User: The target is a DUF192 domain-containing protein from Actinomycetes, possibly just one domain of it: MARWRDGHGTLTVHRPGGEVCVPVELAVSYRARTRGLLGRDAVQGALLLSPAASVHTFGMRMAIDVAYLDRSLRVLAVRTMAPGRLGLPRLRSRHVLEAGAGVMAGWGLVAGVSVSVG

The starting design is this 85-residue minibinder: FAIFGGGEDYGLLDNMSEAEIDRVLNAMVDDASEIESEALAERLARRFLRSALGGIKDEAARSRRVDELLSTFLRRLRARKAAAQ

The two are predicted to dock like this:
């Protein structure tokens, strides 16, 4: 396992106009990763799933934004997922971020942007 | 919910009804519709299905169930792409 543990930290988005910092929950254990945002009607900040190559939203009550990250924490893609959907695994994805639907655009999370977790 | 994070078998389908599994197959087709290579889509779907059926411990039975669901997935994917032409 990488040096991360289940818990809380800060996600920093390294966008061209400056950094945006948001709270992040870390889900790295098998149990945390398989629970995800299940049972939540709202989410504040981001949830980082690591390792992860894709996600599903079966059992979700809300749409979410999903960012796929490569091994260097660079954003490969950002998608909004309705409940009852799934993504097949992406070959380059090693981590996934989840957040409330429509939120990631406000943080500047777009393909090509890098993030860090502290 | 993470999928395929560390090579774990997630068992997603182990407790689903046939109707729920059918919805998952349709979701797989929706996601795969943008993948040009059918061979790639098949490989990714097979990886997903093997993990999702982790509760079937008999490898022969697991393989048969994977092949059955994968056959349905591929048939629907091909129909989806034909309709888009």
């Amino acid at each position: 396992m990488a040096r991360w543990r289940d818990g809380h930290g800060t996600l920093t988005v390294h966008r061209p106009g400056g950094e945006v910092c948001v709270p992040v929950e870390l889900a790295v254990s098998y149990r945390a990763r398989t629970r995800g945002l299940l049972g939540r009607d709202a989410v504040q900040g981001a949830l980082l799933l690591s390792p992860a190559a894709s996600v599903h939203t079966f059992g979700m009550r809300m749409a979410i934004d999903v960012a796929y990250l490569d091994r260097s924490l660079r954003v490969l893609a950002v998608r909004t997922m309705a409940p009852g959907r799934l993504g097949l695994p992406r070959l380059r994805s090693r981590h996934v971020l989840e957040a409330g639907a429509g939120v990631m655009a406000g943080w500047g999370l777009v393909a090509g942007v890098s993030v860090s977790v502290g | 919910f993470a999928i395929f994070g560390g090579g774990e078998d997630y068992g997603l389908l182990d407790n689903m009804s046939e109707a729920e599994i059918d919805r998952v197959l349709n979701a797989m087709v929706d996601d795969a519709s943008e993948i040009e290579s059918e061979a790639l889509a098949e490989r990714l779907a097979r990886r997903f299905l093997r993990s999702a059926l982790g509760g079937i411990k008999d490898e022969a039975a697991r393989s048969r169930r994977v092949d059955e669901l994968l056959s349905t997935f591929l048939r629907r994917l091909r129909a989806r792409k034909a309709a888009a032409q």

How does it sit on the target?

Reply: Every structure and effect described here is computed, not measured. The binder's first strand, F1 to F4, makes backbone hydrogen bonds with the target's R33, A53, S54 and H56. In the following loop, the binder's E8 forms a salt bridge with target R33, and Y10 lies against target Y30 and T34. Two binder helices cover a largely hydrophobic patch formed by the target's F58, L86, G87, L88 and L91.

User: Taking the best design so far as the parent in each trial, is I3A something I'd regret ordering?

Reply: No, it greatly improves predicted binding. In the binder's strand, alanine keeps isoleucine's packing on target S54, V55 and H56 and its backbone bond to S54, though not the one to A53. Binder A2 loses target L49, but F4 gains packing on A53 and backbone bonds to S54. The smaller side chain probably lets the strands pair more snugly. I3A is carried forward.

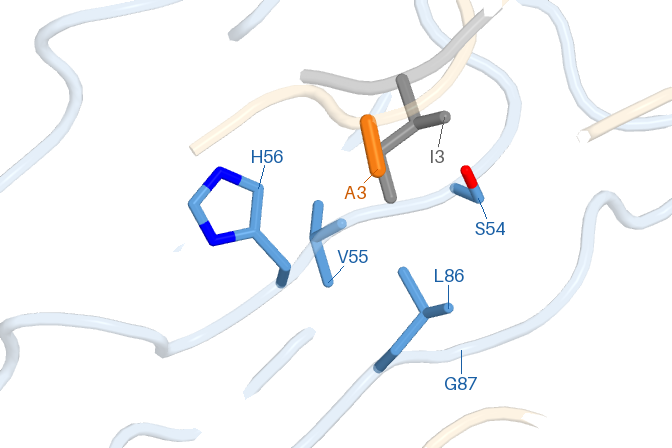
I3A beside target S54, V55 and H56, with the old side chain gray, the new one orange and target residues blue. These views use one predicted model apiece and draw its polar contacts as dashes; the text goes by what most predictions agree on, which may be fewer bonds.

User: Does A3L bring stronger binding than the parent's?

Reply: No, predicted binding weakens sharply. Alanine fits against target S54, V55 and H56, whereas leucine yields no reliable pose. Since isoleucine also fares worse than alanine, space here looks tight.

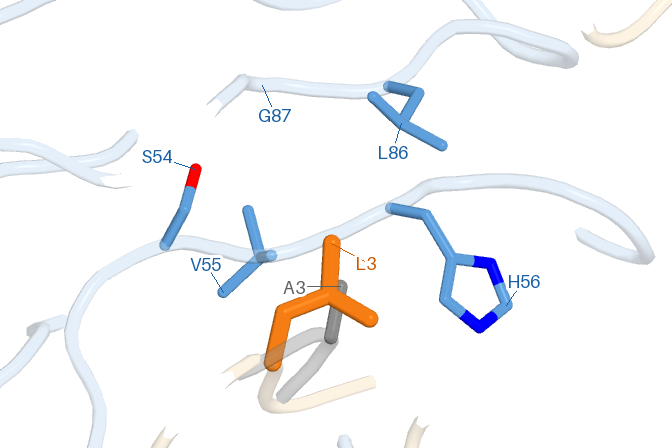
A3L with target S54, V55 and H56.

User: Does F1E leave affinity intact?

Reply: No, predicted affinity drops. At the tip of the binder's strand, F1 packs among target T34, R35, L38, H56 and M60. Glutamate only grazes this pocket, the binder shifts, and its A2 and A3 lose their backbone bonds to target R33 and S54. A short, charged side chain probably offers too little nonpolar surface.

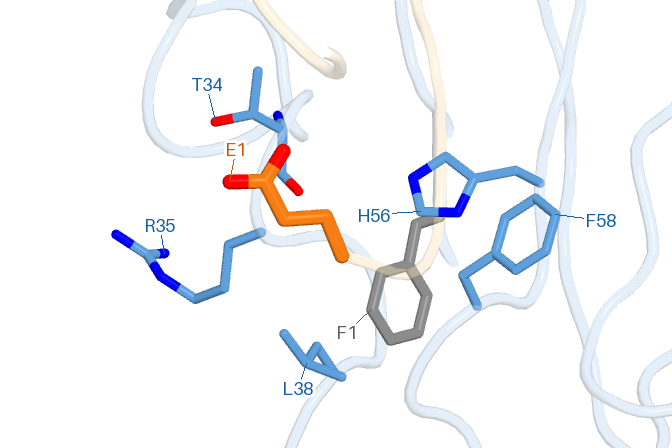
F1E near target T34, R35, L38 and H56, with the old binder laid onto the new pose.

User: How does F1Q change binding?

Reply: It erodes predicted binding. Of phenylalanine's packing partners, glutamine keeps only target L38. The binder again moves and loses the same backbone bonds at A2 and A3, so negative charge alone is unlikely to explain the glutamate result.

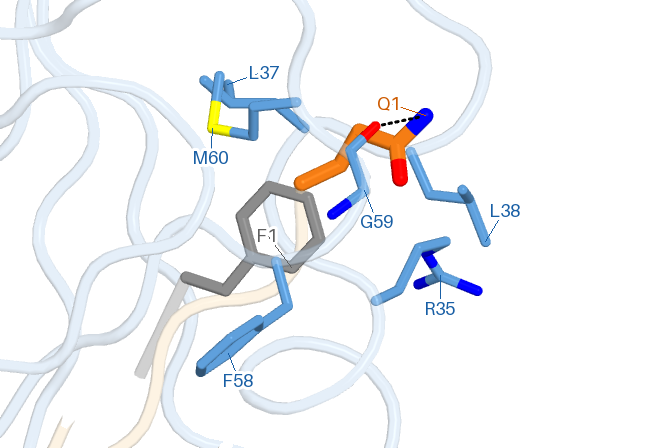
F1Q near target L38, F58 and M60, with the old binder laid onto the new pose.

User: Would I regret ordering A2G?

Reply: Probably, as predicted binding gets worse. The binder's A2 packs on target R33 and bonds to its backbone. Glycine pairs with target H56 instead, while binder A3 switches from S54 to R33 and F1 loses its bond to target E98. Alanine's methyl group and stiffer backbone may hold the strand in register.

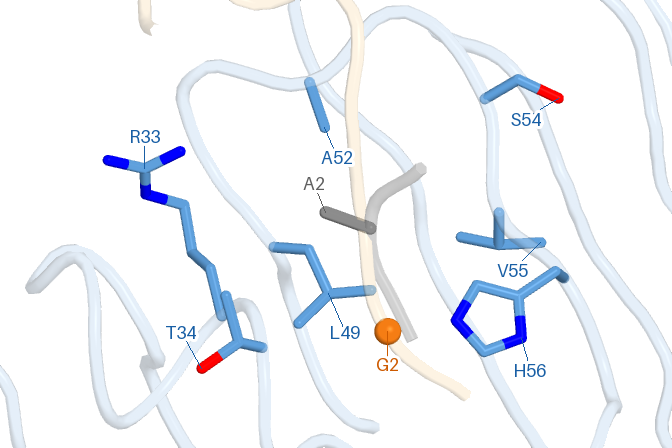
A2G with target R33, S54 and H56.

User: Does D31N strengthen binding?

Reply: No, the prediction is much weaker binding. D31, in the binder's first helix, packs on target L86, G87 and L88 and hydrogen-bonds to the L88 backbone. Asparagine gives no dependable pose despite its similar size, perhaps because a neutral amide accepts that bond less well than a carboxylate.

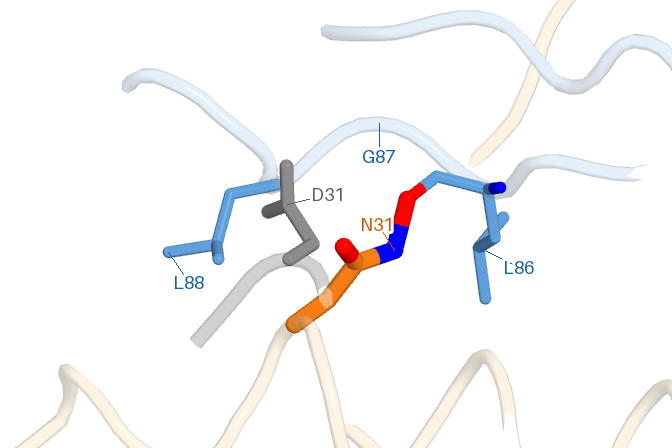
D31N beside target L86, G87 and L88.

User: Does affinity stay intact with D31E?

Reply: No, predicted affinity falls steeply, and the binder cannot be placed with confidence. Glutamate keeps the charge but adds a carbon, suggesting that the bond to the target's L88 backbone also depends on reach.

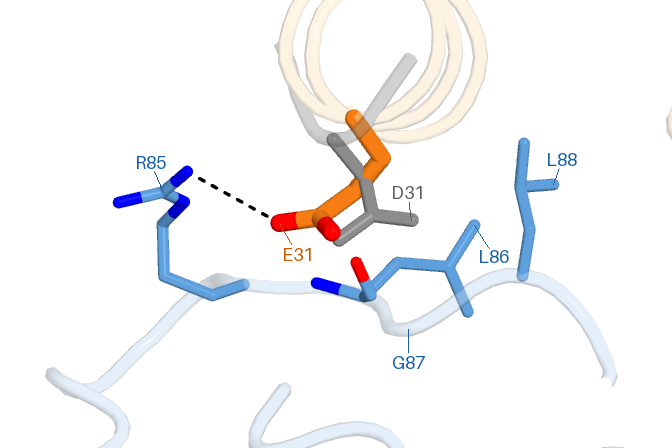
D31E beside target L86, G87 and L88.

User: What does F1Y/D31E do to binding?

Reply: It badly erodes predicted binding. No trustworthy pose shows what becomes of the contacts around target L38 and L88. D31E alone already does this, so the trial says little about tyrosine at binder position 1.

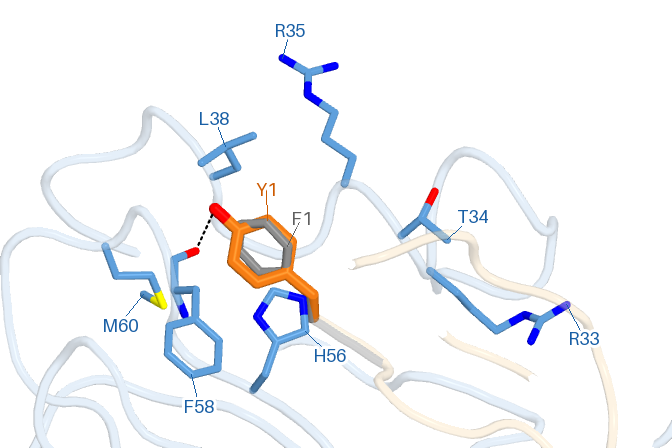
F1Y among target T34, R35, L38 and H56.

User: Is D30Y/F48K an order I'd regret?

Reply: Probably, since predicted binding is far worse and the pose uncertain. The binder's D30, in the first helix, only brushes target R85, while F48, in the second, packs on target L86, L88 and P89. A charge against that hydrophobic patch is a plausible cause, but neither substitution is tested alone.

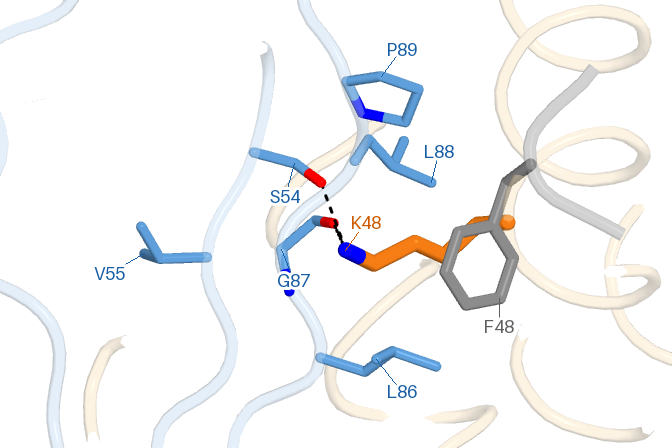
F48K facing target L86, L88 and P89.

User: Does F1I/Y10I bind more strongly than the parent?

Reply: Yes, stronger binding is predicted. The binder's I1 keeps all of phenylalanine's contacts, as suits another hydrophobic residue. In the loop, I10 keeps its backbone bond to target Y30 and packing on T34, but gives up tyrosine's packing on Y30 and its contacts with R33. Binder E8 now touches Y30. These contacts don't clearly explain the gain, and neither substitution can be credited alone. Both join the parent.

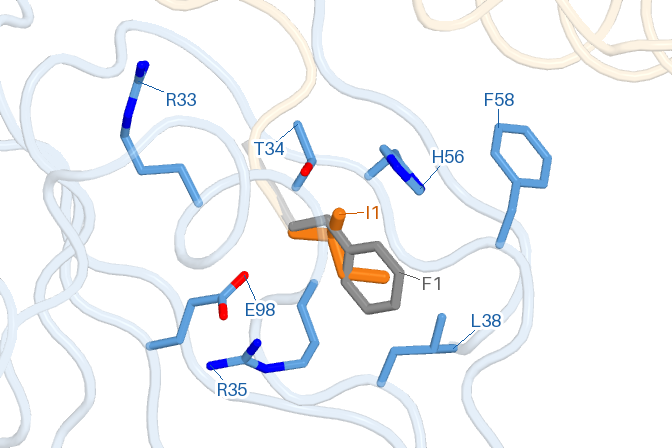
F1I among target T34, R35, L38 and H56.

User: Does R43E leave affinity intact?

Reply: Predicted affinity actually increases. R43, in the binder's second helix, only skims target L91. Glutamate makes no lasting contact, but binder R47 now packs on L91. The negative charge may position R47 or suit this arginine-rich target, though the contacts establish neither. R43E is kept.

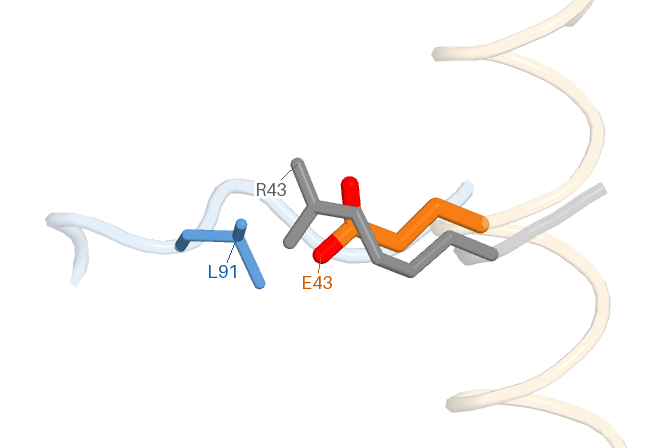
R43E near target L91.

User: How does E8V affect binding?

Reply: It severely erodes predicted binding. The binder's loop loses its salt bridge to target R33, and valine hardly reaches T34 and S54. The pose shifts, taking binder I1 off target T34, R35 and L38, so the salt bridge appears to steady the strand as well.

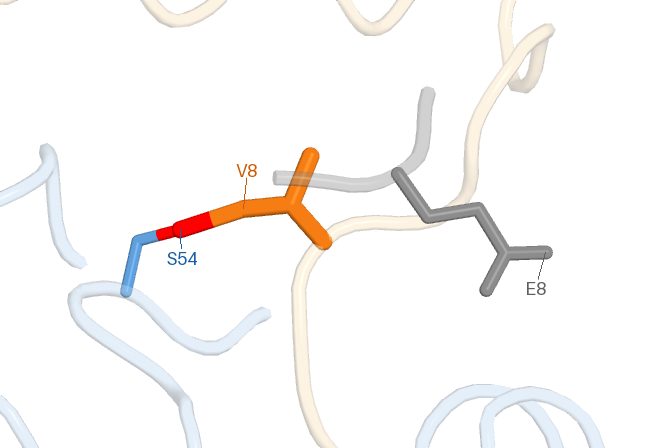
E8V near target S54, with the old binder laid onto the new pose.

User: Would I regret ordering A27W?

Reply: Probably, because predicted binding gets much worse. A27, in the binder's first helix, rests against target F58, and tryptophan leaves no credible pose. Its large ring likely cannot fit where the helix lies so close.

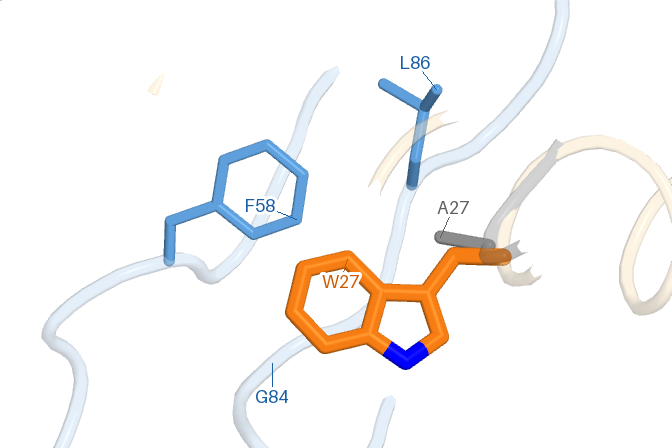
A27W with target F58, G84 and L86.

User: Does I1K give stronger binding?

Reply: No, predicted binding roughly matches the parent's. Lysine loses target M60 but keeps the packing on T34, R35, L38 and H56, and adds a hydrogen bond to the F58 backbone. Unlike glutamate or glutamine, it has a long hydrocarbon stem, which may fill the pocket while its charged tip finds a partner. The parent retains I1.

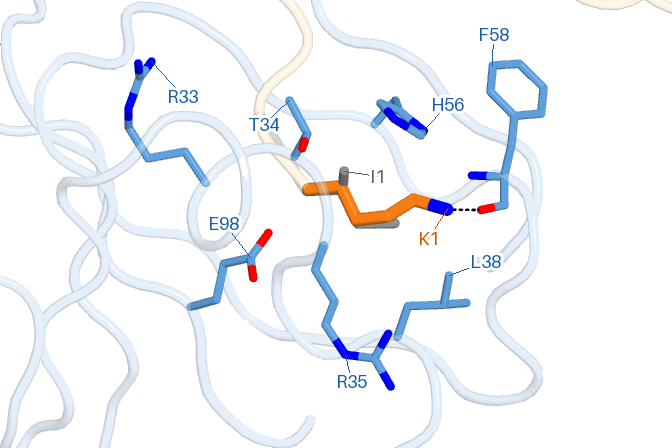
I1K among target T34, R35, L38, H56 and F58.

User: Does A45G leave affinity intact?

Reply: Yes, predicted affinity is about the same. At this position in the binder's second helix, both residues only graze target L88, so the methyl group seems to add little. Binder F4 loses a bond to target S54 without evident cost. The parent keeps A45.

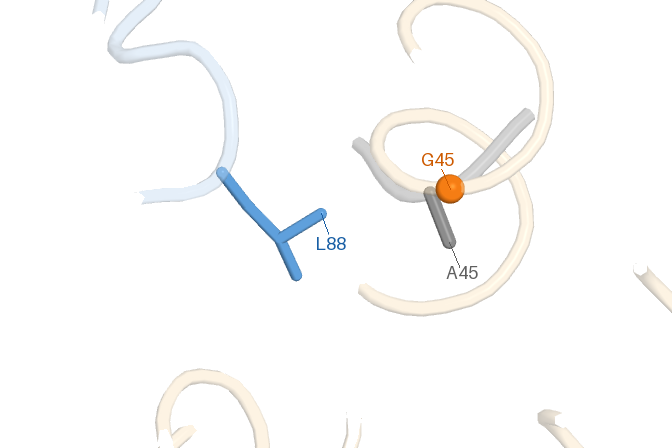
A45G near target L88.

User: How does D31E change binding in the current parent?

Reply: It sharply erodes predicted binding here too, though now there is a pose to inspect. Glutamate packs on target G87 and L88 but lacks aspartate's hydrogen bond to the L88 backbone, and binder F48 loses L88. This supports the idea that the longer side chain overshoots.

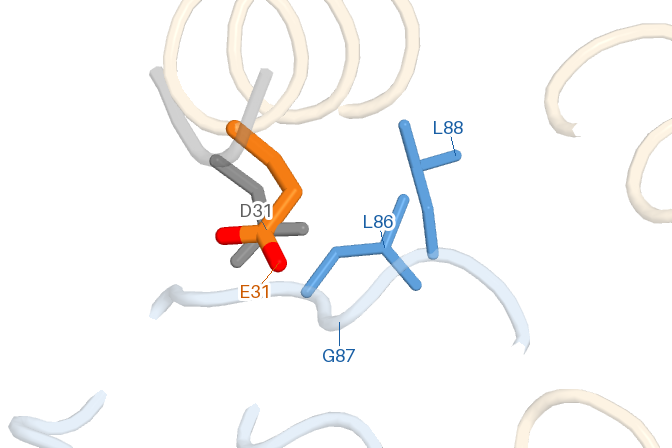
D31E in the current parent, beside target L86, G87 and L88.

User: Is L44I something I'd regret ordering?

Reply: Probably, as predicted binding gets worse. In the binder's second helix, L44 packs on target L91, whereas isoleucine meets P89 instead. Binder R47 also loses L91, and F4 loses a bond to target S54. With size unchanged, branching nearer the backbone seems to be the difficulty.

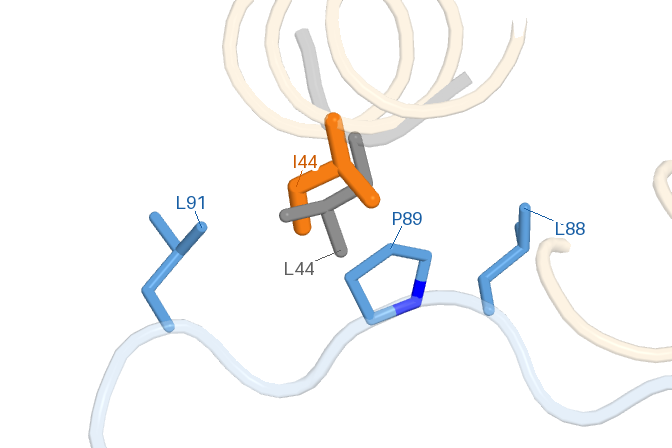
L44I with target L88, P89 and L91.

User: Which design comes out best overall?

Reply: The one carrying F1I/I3A/Y10I/R43E, which has a confident modelled interface and is predicted to bind far better than the start: IAAFGGGEDIGLLDNMSEAEIDRVLNAMVDDASEIESEALAEELARRFLRSALGGIKDEAARSRRVDELLSTFLRRLRARKAAAQ

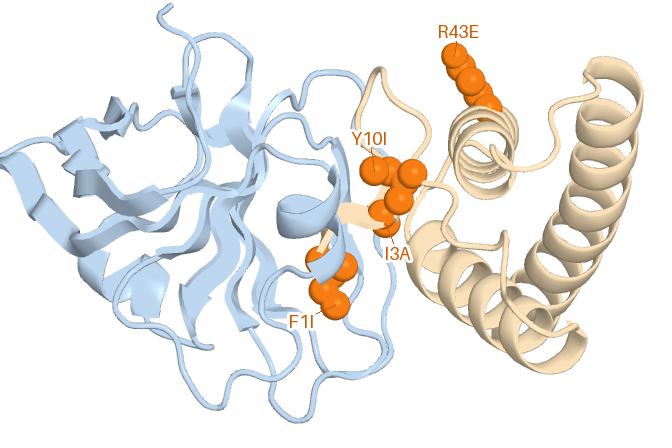
The final complex, with the target pale blue, the binder pale orange and side chains that differ from the start as orange spheres.

User: What does this target want from a binder?

Reply: The predictions favor a strand lying closely along the target's A53 to H56. Binder position 1 needs enough nonpolar surface for the pocket around target L38, which isoleucine, phenylalanine or lysine supplies and glutamate or glutamine does not. Alanine suits positions 2 and 3, with glycine disfavored at 2 and bulky residues at 3.

They also favor two polar anchors on the binder: E8 for target R33, and D31 for the target's L88 backbone, where even asparagine and glutamate are poor substitutes. On the binder's helices, they favor a small residue at 27 against target F58, leucine at 44 against L91, and glutamate over arginine at 43. Keeping binder F48 on target L86, L88 and P89 looks prudent, though that evidence comes from a paired substitution.